The nanobody covered a patch of helices and adjoining loops on an Rrf2 family transcriptional regulator from Burkholderiaceae, a surface where charged and polar side chains lay among hydrophobic ones. Every structure and binding effect described here was computed, not measured.

Target sequence: MRLTDYTDYSLRVMLYLAVRGEGLATIQEISDAYGISKNHLMKVVQQLGELGWVDTVRGRNGGLRLFPASLELTVGQVVRATESDFALVGCFATDGGESRGCVIEPQCRLKGVLAAARDAFFAELDRHRLGELAEPASPLAALLGIRPVVPVRAESSPDDPSATAEPPSAAG

Starting nanobody: QVQLVESGGGLVQVGGSLRLSCVVSGSISSTAIMGWYRQAPGKRREMVADILSNGYTTYAGSVKGRFTISRDNAKKTSYLQMNNVKPEDTGVYYCRLLDRRSYWGQGTQVTVSS

Predicted complex (target, then binder):
Amino acid sequence: MRLTDYTDYSLRVMLYLAVRGEGLATIQEISDAYGISKNHLMKVVQQLGELGWVDTVRGRNGGLRLFPASLELTVGQVVRATESDFALVGCFATDGGESRGCVIEPQCRLKGVLAAARDAFFAELDRHRLGELAEPASPLAALLGIRPVVPVRAESSPDDPSATAEPPSAAG
Amino acid sequence: QVQLVESGGGLVQVGGSLRLSCVVSGSISSTAIMGWYRQAPGKRREMVADILSNGYTTYAGSVKGRFTISRDNAKKTSYLQMNNVKPEDTGVYYCRLLDRRSYWGQGTQVTVSS
Repeated sequence: MRLTDYTDYSLRVMLYLAVRGEGLATIQEISDAYGISKNHLMKVVQQLGELGWVDTVRGRNGGLRLFPASLELTVGQVVRATESDFALVGCFATDGGESRGCVIEPQCRLKGVLAAARDAFFAELDRHRLGELAEPASPLAALLGIRPVVPVRAESSPDDPSATAEPPSAAG
Repeated sequence: QVQLVESGGGLVQVGGSLRLSCVVSGSISSTAIMGWYRQAPGKRREMVADILSNGYTTYAGSVKGRFTISRDNAKKTSYLQMNNVKPEDTGVYYCRLLDRRSYWGQGTQVTVSS
């Protein structure tokens, strides 16, 4: 069982934006951070905007950010909104799909076991909010190549040529 | 301006039923998530149930199988049907709307008596 690329990329975009915090991110910087194509990210971002989770700011100085309430979304809420269904086997099909008859259905315990497993999967995801997964932000920001928003102090550092120590950015 | 008004709270006997309603005034997106939270005295506010715009529902484990959340988009209303209530269900129940921002109702008291 594997989540779709749409769900995977949606979670990654939202986590990136949660870690980045204030300010606007570009699709290019997210693409560089994860190695995901800009074309895939553009479609994902459009869908996240339509869901009301990502604020897409147009213009020359535009970009992406989470709406503040999006930090309160659980992983389970995101997965439920971005996946089409969770019918694990044919006998789970309920809406518009066929419910294929099963010869053992009157006595079948397997359907109940699989439903419980799906419920456990979501129960775990529902315990985790996006904002919580973005903490602690500094180590994740470093891994994603996100630069601090706070200006660098003007004083020269006594133990380095700090101006020469460029962070290993995704562009590096 | 978005406002949420809860109703239907009150006193209910153990094993009984109660239906809470939350009416949203103002403009809401078609993708808004509607939910119910509760807070018992001296405890943190906890999620009880939510319902996504695509109809998917989520329940806290302590209420699953007993409570049902639903929504009526035409009336901009969410409902929490509480069946087989227990003493631990006592608390203030808050309606929540997640629509770019988080909006909360004022709360409605539910008291389960034995």

Numbering runs sequentially along each chain, not by an antibody scheme, and residues belong to the nanobody unless marked as the target's.

At the start, CDR1 met target Leu51 through Thr31. CDR2 lay along target Gln77, Arg80 and Ala81 and reached target Asp126, while CDR3 covered target Phe67, Ala69 and Glu72. Framework Lys64 formed a salt bridge with target Asp119. Each mutant was made from, and compared with, the best design so far, called the incumbent.

## Mutant 1

p.Leu52Lys + p.Arg96Leu was evaluated for its effect on binding, and the prediction was strongly unfavorable. Leu52 in CDR2 had rested against target Arg80 and Ala81, and Arg96 in CDR3 had formed a salt bridge with target Glu72. The mutant could not be placed reliably. A positive charge beside target Arg80, the missing bridge, or both may have been responsible. The starting design stayed.

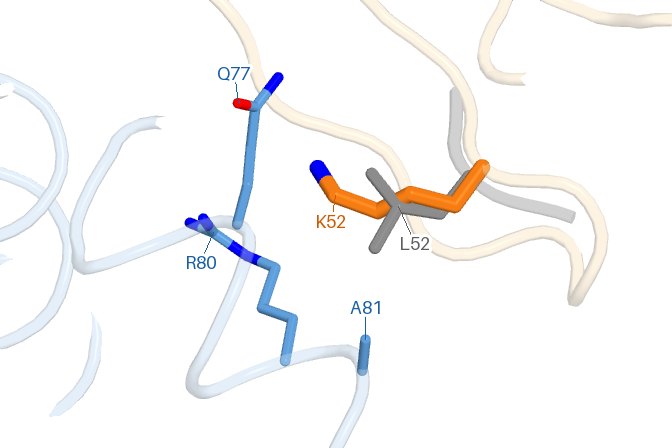
p.Leu52Lys laid onto the earlier pose, with the old side chain gray, the new one orange, and target Gln77, Arg80 and Ala81 blue. The close-ups each come from a single predicted structure, whose polar contacts are dashed; the discussion ignores those that don't recur across predictions.

## Mutant 2

Note on p.Leu52Gln + p.Tyr56Trp: predicted affinity improved. Gln52 kept leucine's contact with target Arg80, and also lay against target Gln77 and hydrogen-bonded to its backbone. Tyr56 had packed only against target Arg80, whereas the larger indole also reached target Phe86 and Phe122, plausible partners for an aromatic ring. The pose shifted, and Arg96 stopped packing against target Glu72 and neared the like-charged target Arg129. Neither mutation could be credited alone, and both entered the incumbent.

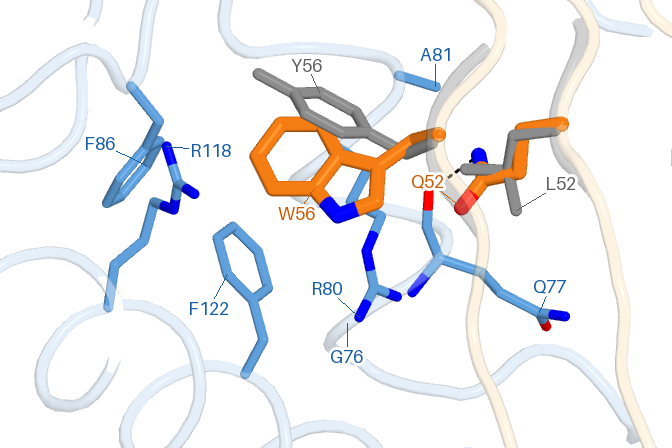
p.Leu52Gln + p.Tyr56Trp near target Gln77, Arg80, Phe86 and Phe122, with the old binder laid onto the new pose.

## Mutant 3

With p.Ser102Ile in place, modelled binding rose. Ser102 in CDR3 had touched target Glu155. In a shifted pose, isoleucine settled against target Ala69 and Glu72, its branched hydrocarbon probably suiting the alanine methyl and the aliphatic stem of the glutamate. This mutant became the incumbent.

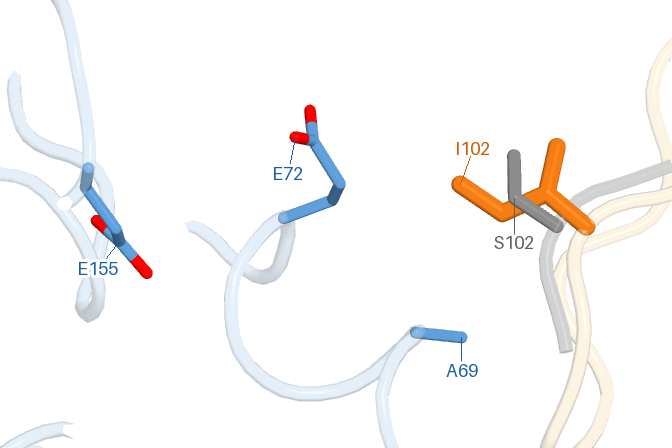
p.Ser102Ile with target Ala69, Glu72 and Glu155.

## Mutant 4

Predicted engagement of the target by the p.Asp50Ser variant waned. Asp50 in CDR2 had hydrogen-bonded to target Gln77. Serine only grazed that residue, and Ile33 in CDR1 lost its packing there too. Serine was probably too short to replace the carboxylate as an acceptor, and Asp50 stayed.

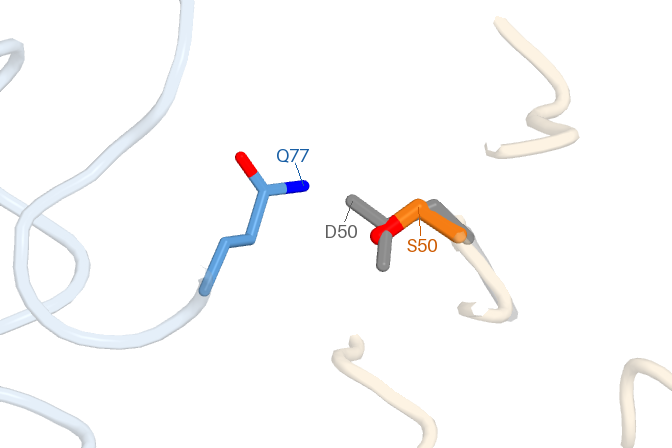
p.Asp50Ser beside target Gln77.

## Mutant 5

p.Asp50Trp was assessed for binding, and the computed call was strongly unfavorable. Tryptophan leaned on target Gln77 without the hydrogen bond, and a regained salt bridge between Arg96 and target Glu72 did not compensate. Bulk seemed a poor substitute for a polar partner to the amide. The incumbent stood.

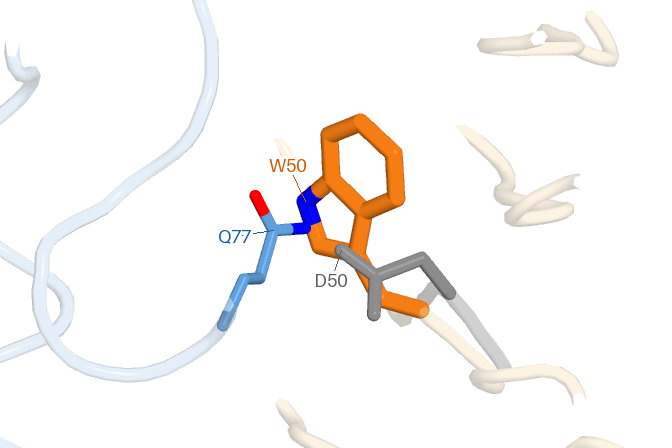
p.Asp50Trp beside target Gln77.

## Mutant 6

Note on p.Thr58Ser + p.Arg96Lys: expected affinity improved. Thr58 in CDR2 had hydrogen-bonded to target Arg80, whereas serine bonded to target Asp126, whose carboxylate is a good acceptor for a hydroxyl. Position 96 had no stable target contact before or after. The switch of partner offered the visible explanation, but the mutations were not tested singly. Both were carried forward.

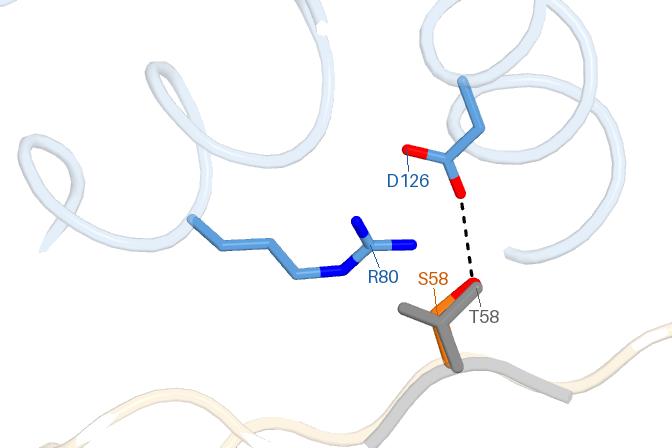
p.Thr58Ser with target Arg80 and Asp126.

## Mutant 7

With p.Arg100Trp + p.Ile102Ser in place, predicted binding fell sharply. Arg100 in CDR3 had lain against target Phe67 and shared a backbone-to-backbone hydrogen bond with target Ala69; tryptophan kept only the packing. Ser102 exchanged isoleucine's contacts with target Ala69 and Glu72 for a hydrogen bond to the latter. Either loss could have loosened CDR3, and neither mutation was kept.

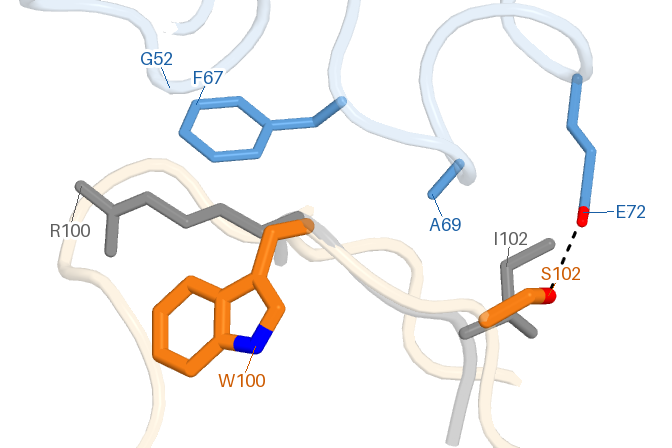
p.Arg100Trp + p.Ile102Ser with target Phe67, Ala69 and Glu72.

## Mutant 8

Modelled engagement by p.Asp50Ser, this time in the incumbent carrying Ser58 and Lys96, waned. The hydrogen bond to target Gln77 again dwindled to a glancing contact, suggesting that the intervening mutations had not made it dispensable. Aspartate was retained.

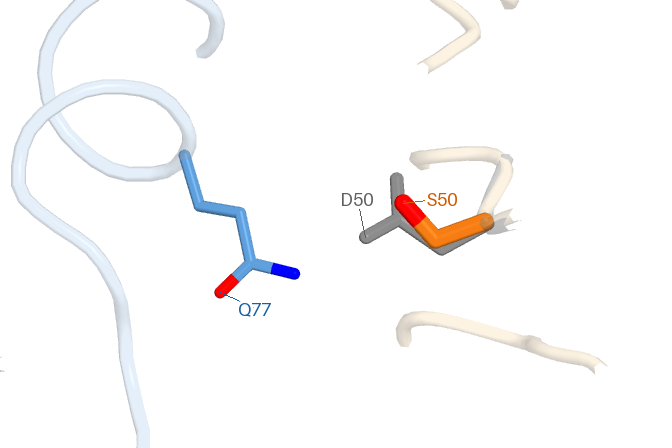
p.Asp50Ser near target Gln77, with the old binder laid onto the new pose.

## Mutant 9

p.Asp50Tyr + p.Arg100Tyr was evaluated, and its predicted effect on binding was strongly unfavorable. Asp50 had bonded to target Gln77, and Arg100 had held target Phe67 and Ala69. No dependable arrangement of the complex emerged, so the tyrosines' contacts could not be read or the blame divided. The pair was dropped.

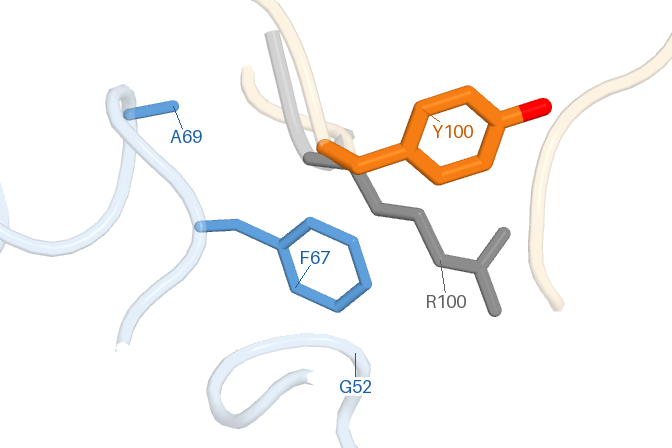
p.Arg100Tyr laid onto the earlier pose, near target Gly52, Phe67 and Ala69.

## Mutant 10

Note on p.Asp50Ser + p.Ser58Arg: computed affinity weakened greatly. In place of serine's hydrogen bond, Arg58 formed a salt bridge with target Asp126, packing against it and target Arg80. However, the pose moved, Ser50 scarcely reached target Gln77, and Ile33 no longer packed there. The decline exceeded that of p.Asp50Ser alone, suggesting that arginine added a cost, perhaps through its bulk or its charge beside target Arg80. The incumbent held.

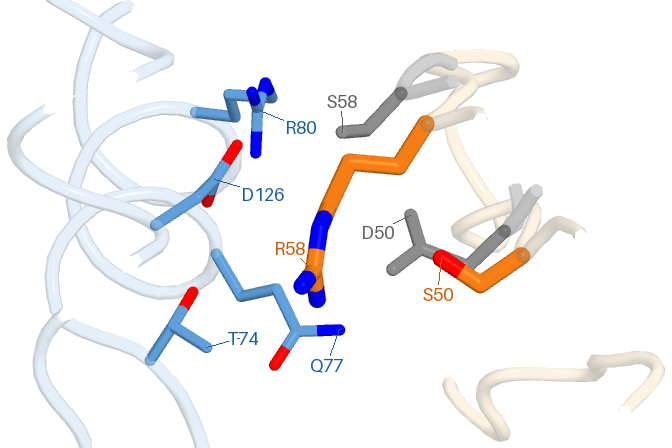
p.Asp50Ser + p.Ser58Arg with target Gln77, Arg80 and Asp126.

## Mutant 11

With p.Asn54Thr + p.Ser58Leu in place, expected binding fell steeply. Asn54 in CDR2 had hydrogen-bonded to the backbone of target Arg80, but threonine found no lasting contact. Leu58 touched target Asp126 with no hydroxyl to offer it. As the pose shifted, Ile33 came off target Gln77 and Gln52 off target Arg80. Losing these polar anchors probably unseated CDR2, though each mutation's share was unresolved. Both were discarded.

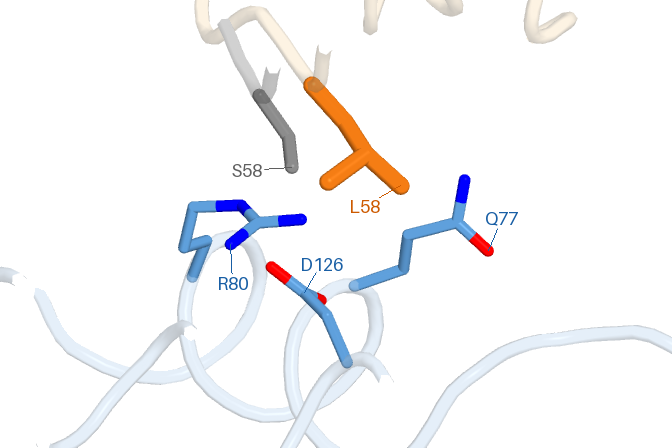
p.Ser58Leu with target Gln77, Arg80 and Asp126.

## Mutant 12

Predicted engagement by the p.Arg100Tyr variant waned drastically. Arginine's contacts with target Phe67 and Ala69 gave way to a complex too uncertain to interpret. This mutation alone could therefore have accounted for mutant 9. Arginine's flexible chain may have fitted along target Phe67 in a way a rigid ring could not. Arg100 stayed.

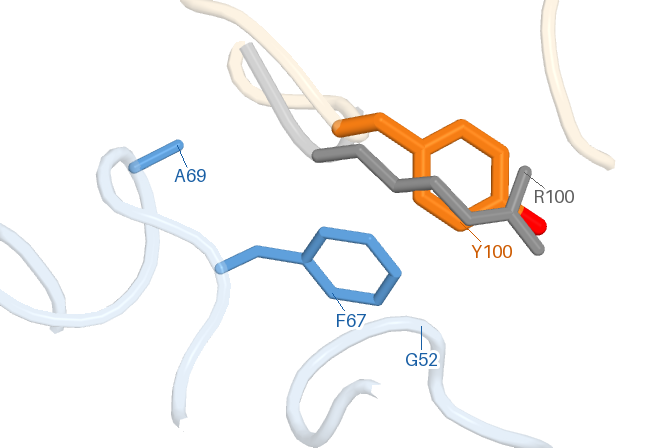
p.Arg100Tyr with target Gly52, Phe67 and Ala69.

## Mutant 13

p.Asp50Ser + p.Ser58Thr was assessed for binding, and the prediction was unfavorable. Ser50 again lacked the bond to target Gln77, while Thr58 moved its hydrogen bond from target Asp126 back to target Arg80. The result resembled p.Asp50Ser alone, so threonine appeared better tolerated here than arginine had been. The incumbent was unchanged.

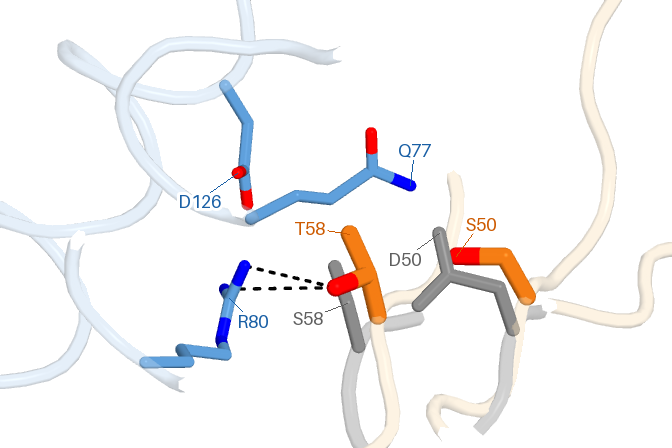
p.Asp50Ser + p.Ser58Thr with target Gln77, Arg80 and Asp126.

## Mutant 14

Note on p.Gln52Asn + p.Arg101Asn: modelled affinity weakened. Asn52, a methylene shorter than glutamine, lost the bond to the backbone of target Gln77 and merely brushed target Arg80 and Ala81. Asn54 also lost its bond to the backbone of target Arg80. Position 101 in CDR3 hardly touched target Ala69 in either form, making reduced reach at 52 the likelier, though unisolated, cause. Neither mutation was adopted.

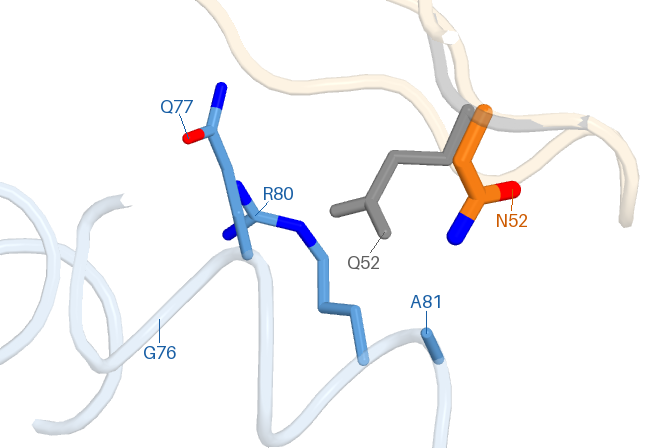
p.Gln52Asn with target Gln77, Arg80 and Ala81.

## Mutant 15

With p.Thr31Ser + p.Ile33Leu in place, predicted binding stayed about level. Ser31 still lay against target Leu51 but lacked threonine's hydrogen bond to its backbone, and Leu33 packed against target Gln77 as isoleucine had. In the shifted pose, Gln52 traded packing against target Gln77 for target Ala81, Leu98 left target Ala69, and Arg100 gained a main-chain hydrogen bond with target Gly52. Gains and losses apparently balanced, and the incumbent remained.

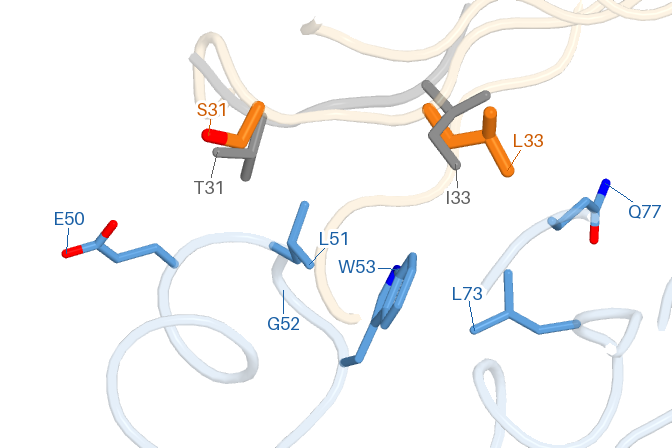
p.Thr31Ser + p.Ile33Leu with target Leu51, Gly52 and Gln77.

## Mutant 16

Computed engagement by the p.Gln52Thr variant waned severely. Glutamine had spanned target Gln77 and Arg80, whereas the mutant yielded no trustworthy placement. Short, beta-branched threonine probably could not reach the target backbone, in keeping with the asparagine result. Gln52 was kept.

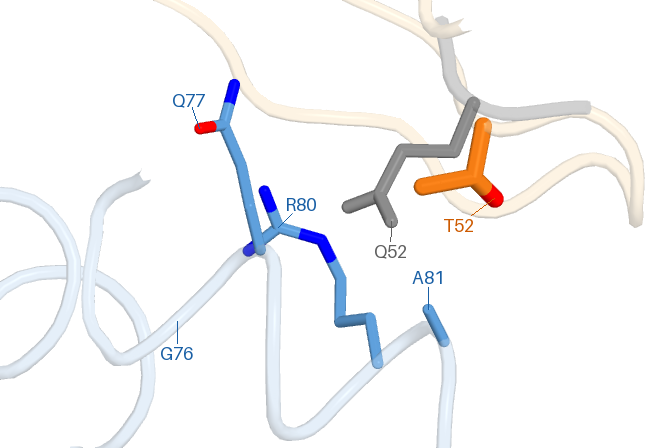
p.Gln52Thr with target Gln77, Arg80 and Ala81.

## Mutant 17

p.Thr31Ile was evaluated for binding, and the predicted effect was unfavorable. Isoleucine preserved the packing against target Leu51 but lost the hydrogen bond to its backbone, and the pose shifted. Ser31 had lost that bond at no net cost, albeit alongside p.Ile33Leu, so the added nonpolar bulk may also have mattered. Thr31 stayed.

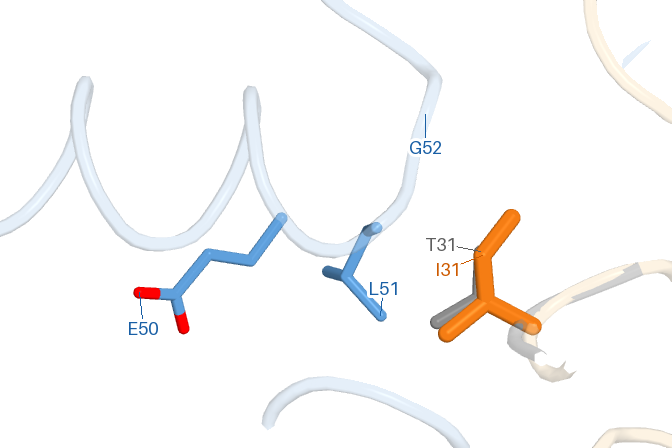
p.Thr31Ile with target Glu50, Leu51 and Gly52.

## The resulting design

Mutant 6 was the best overall. It carried p.Leu52Gln + p.Tyr56Trp + p.Thr58Ser + p.Arg96Lys + p.Ser102Ile and was predicted to bind far better than the start, with moderate confidence in the modelled interface.

Final nanobody: QVQLVESGGGLVQVGGSLRLSCVVSGSISSTAIMGWYRQAPGKRREMVADIQSNGWTSYAGSVKGRFTISRDNAKKTSYLQMNNVKPEDTGVYYCKLLDRRIYWGQGTQVTVSS

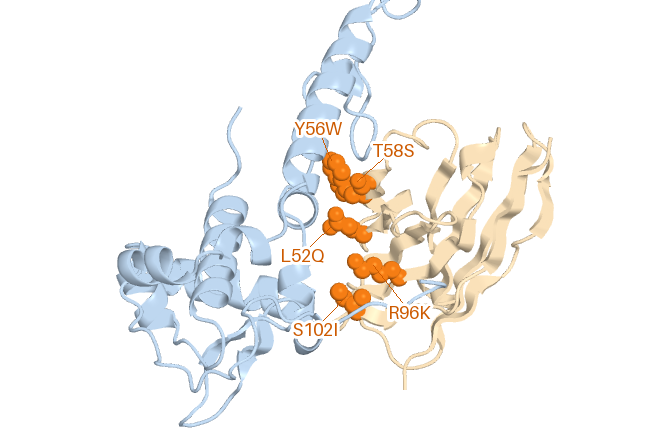
The whole final complex, with the target pale blue, the nanobody pale orange, and side chains differing from the start as orange spheres.

The predictions favored a CDR2 that met the target's Gln77–Arg80 helix with polar groups of sufficient reach: aspartate at 50, glutamine at 52 and asparagine at 54. Beside them, they favored tryptophan at 56 against target Phe86 and Phe122, and a small hydroxyl at 58 toward target Asp126. The evidence for 54, 56 and 58 came only from paired mutations.

In CDR3, they favored arginine at 100 along target Phe67 and hydrophobic isoleucine at 102 over target Ala69 and Glu72; a salt bridge from 96 appeared dispensable. In CDR1, a small polar residue at 31 suited target Leu51, with an aliphatic one at 33 against target Gln77. Leu98, against target Ala69 and Leu73, and Lys64, paired with target Asp119, were never varied.

The predictions disfavored serine or aromatics at 50, shorter side chains at 52, aromatics at 100, isoleucine at 31 and, in the pairs tried, large residues at 58. New salt bridges did not rescue mutants that had given up Asp50's hydrogen bond to target Gln77.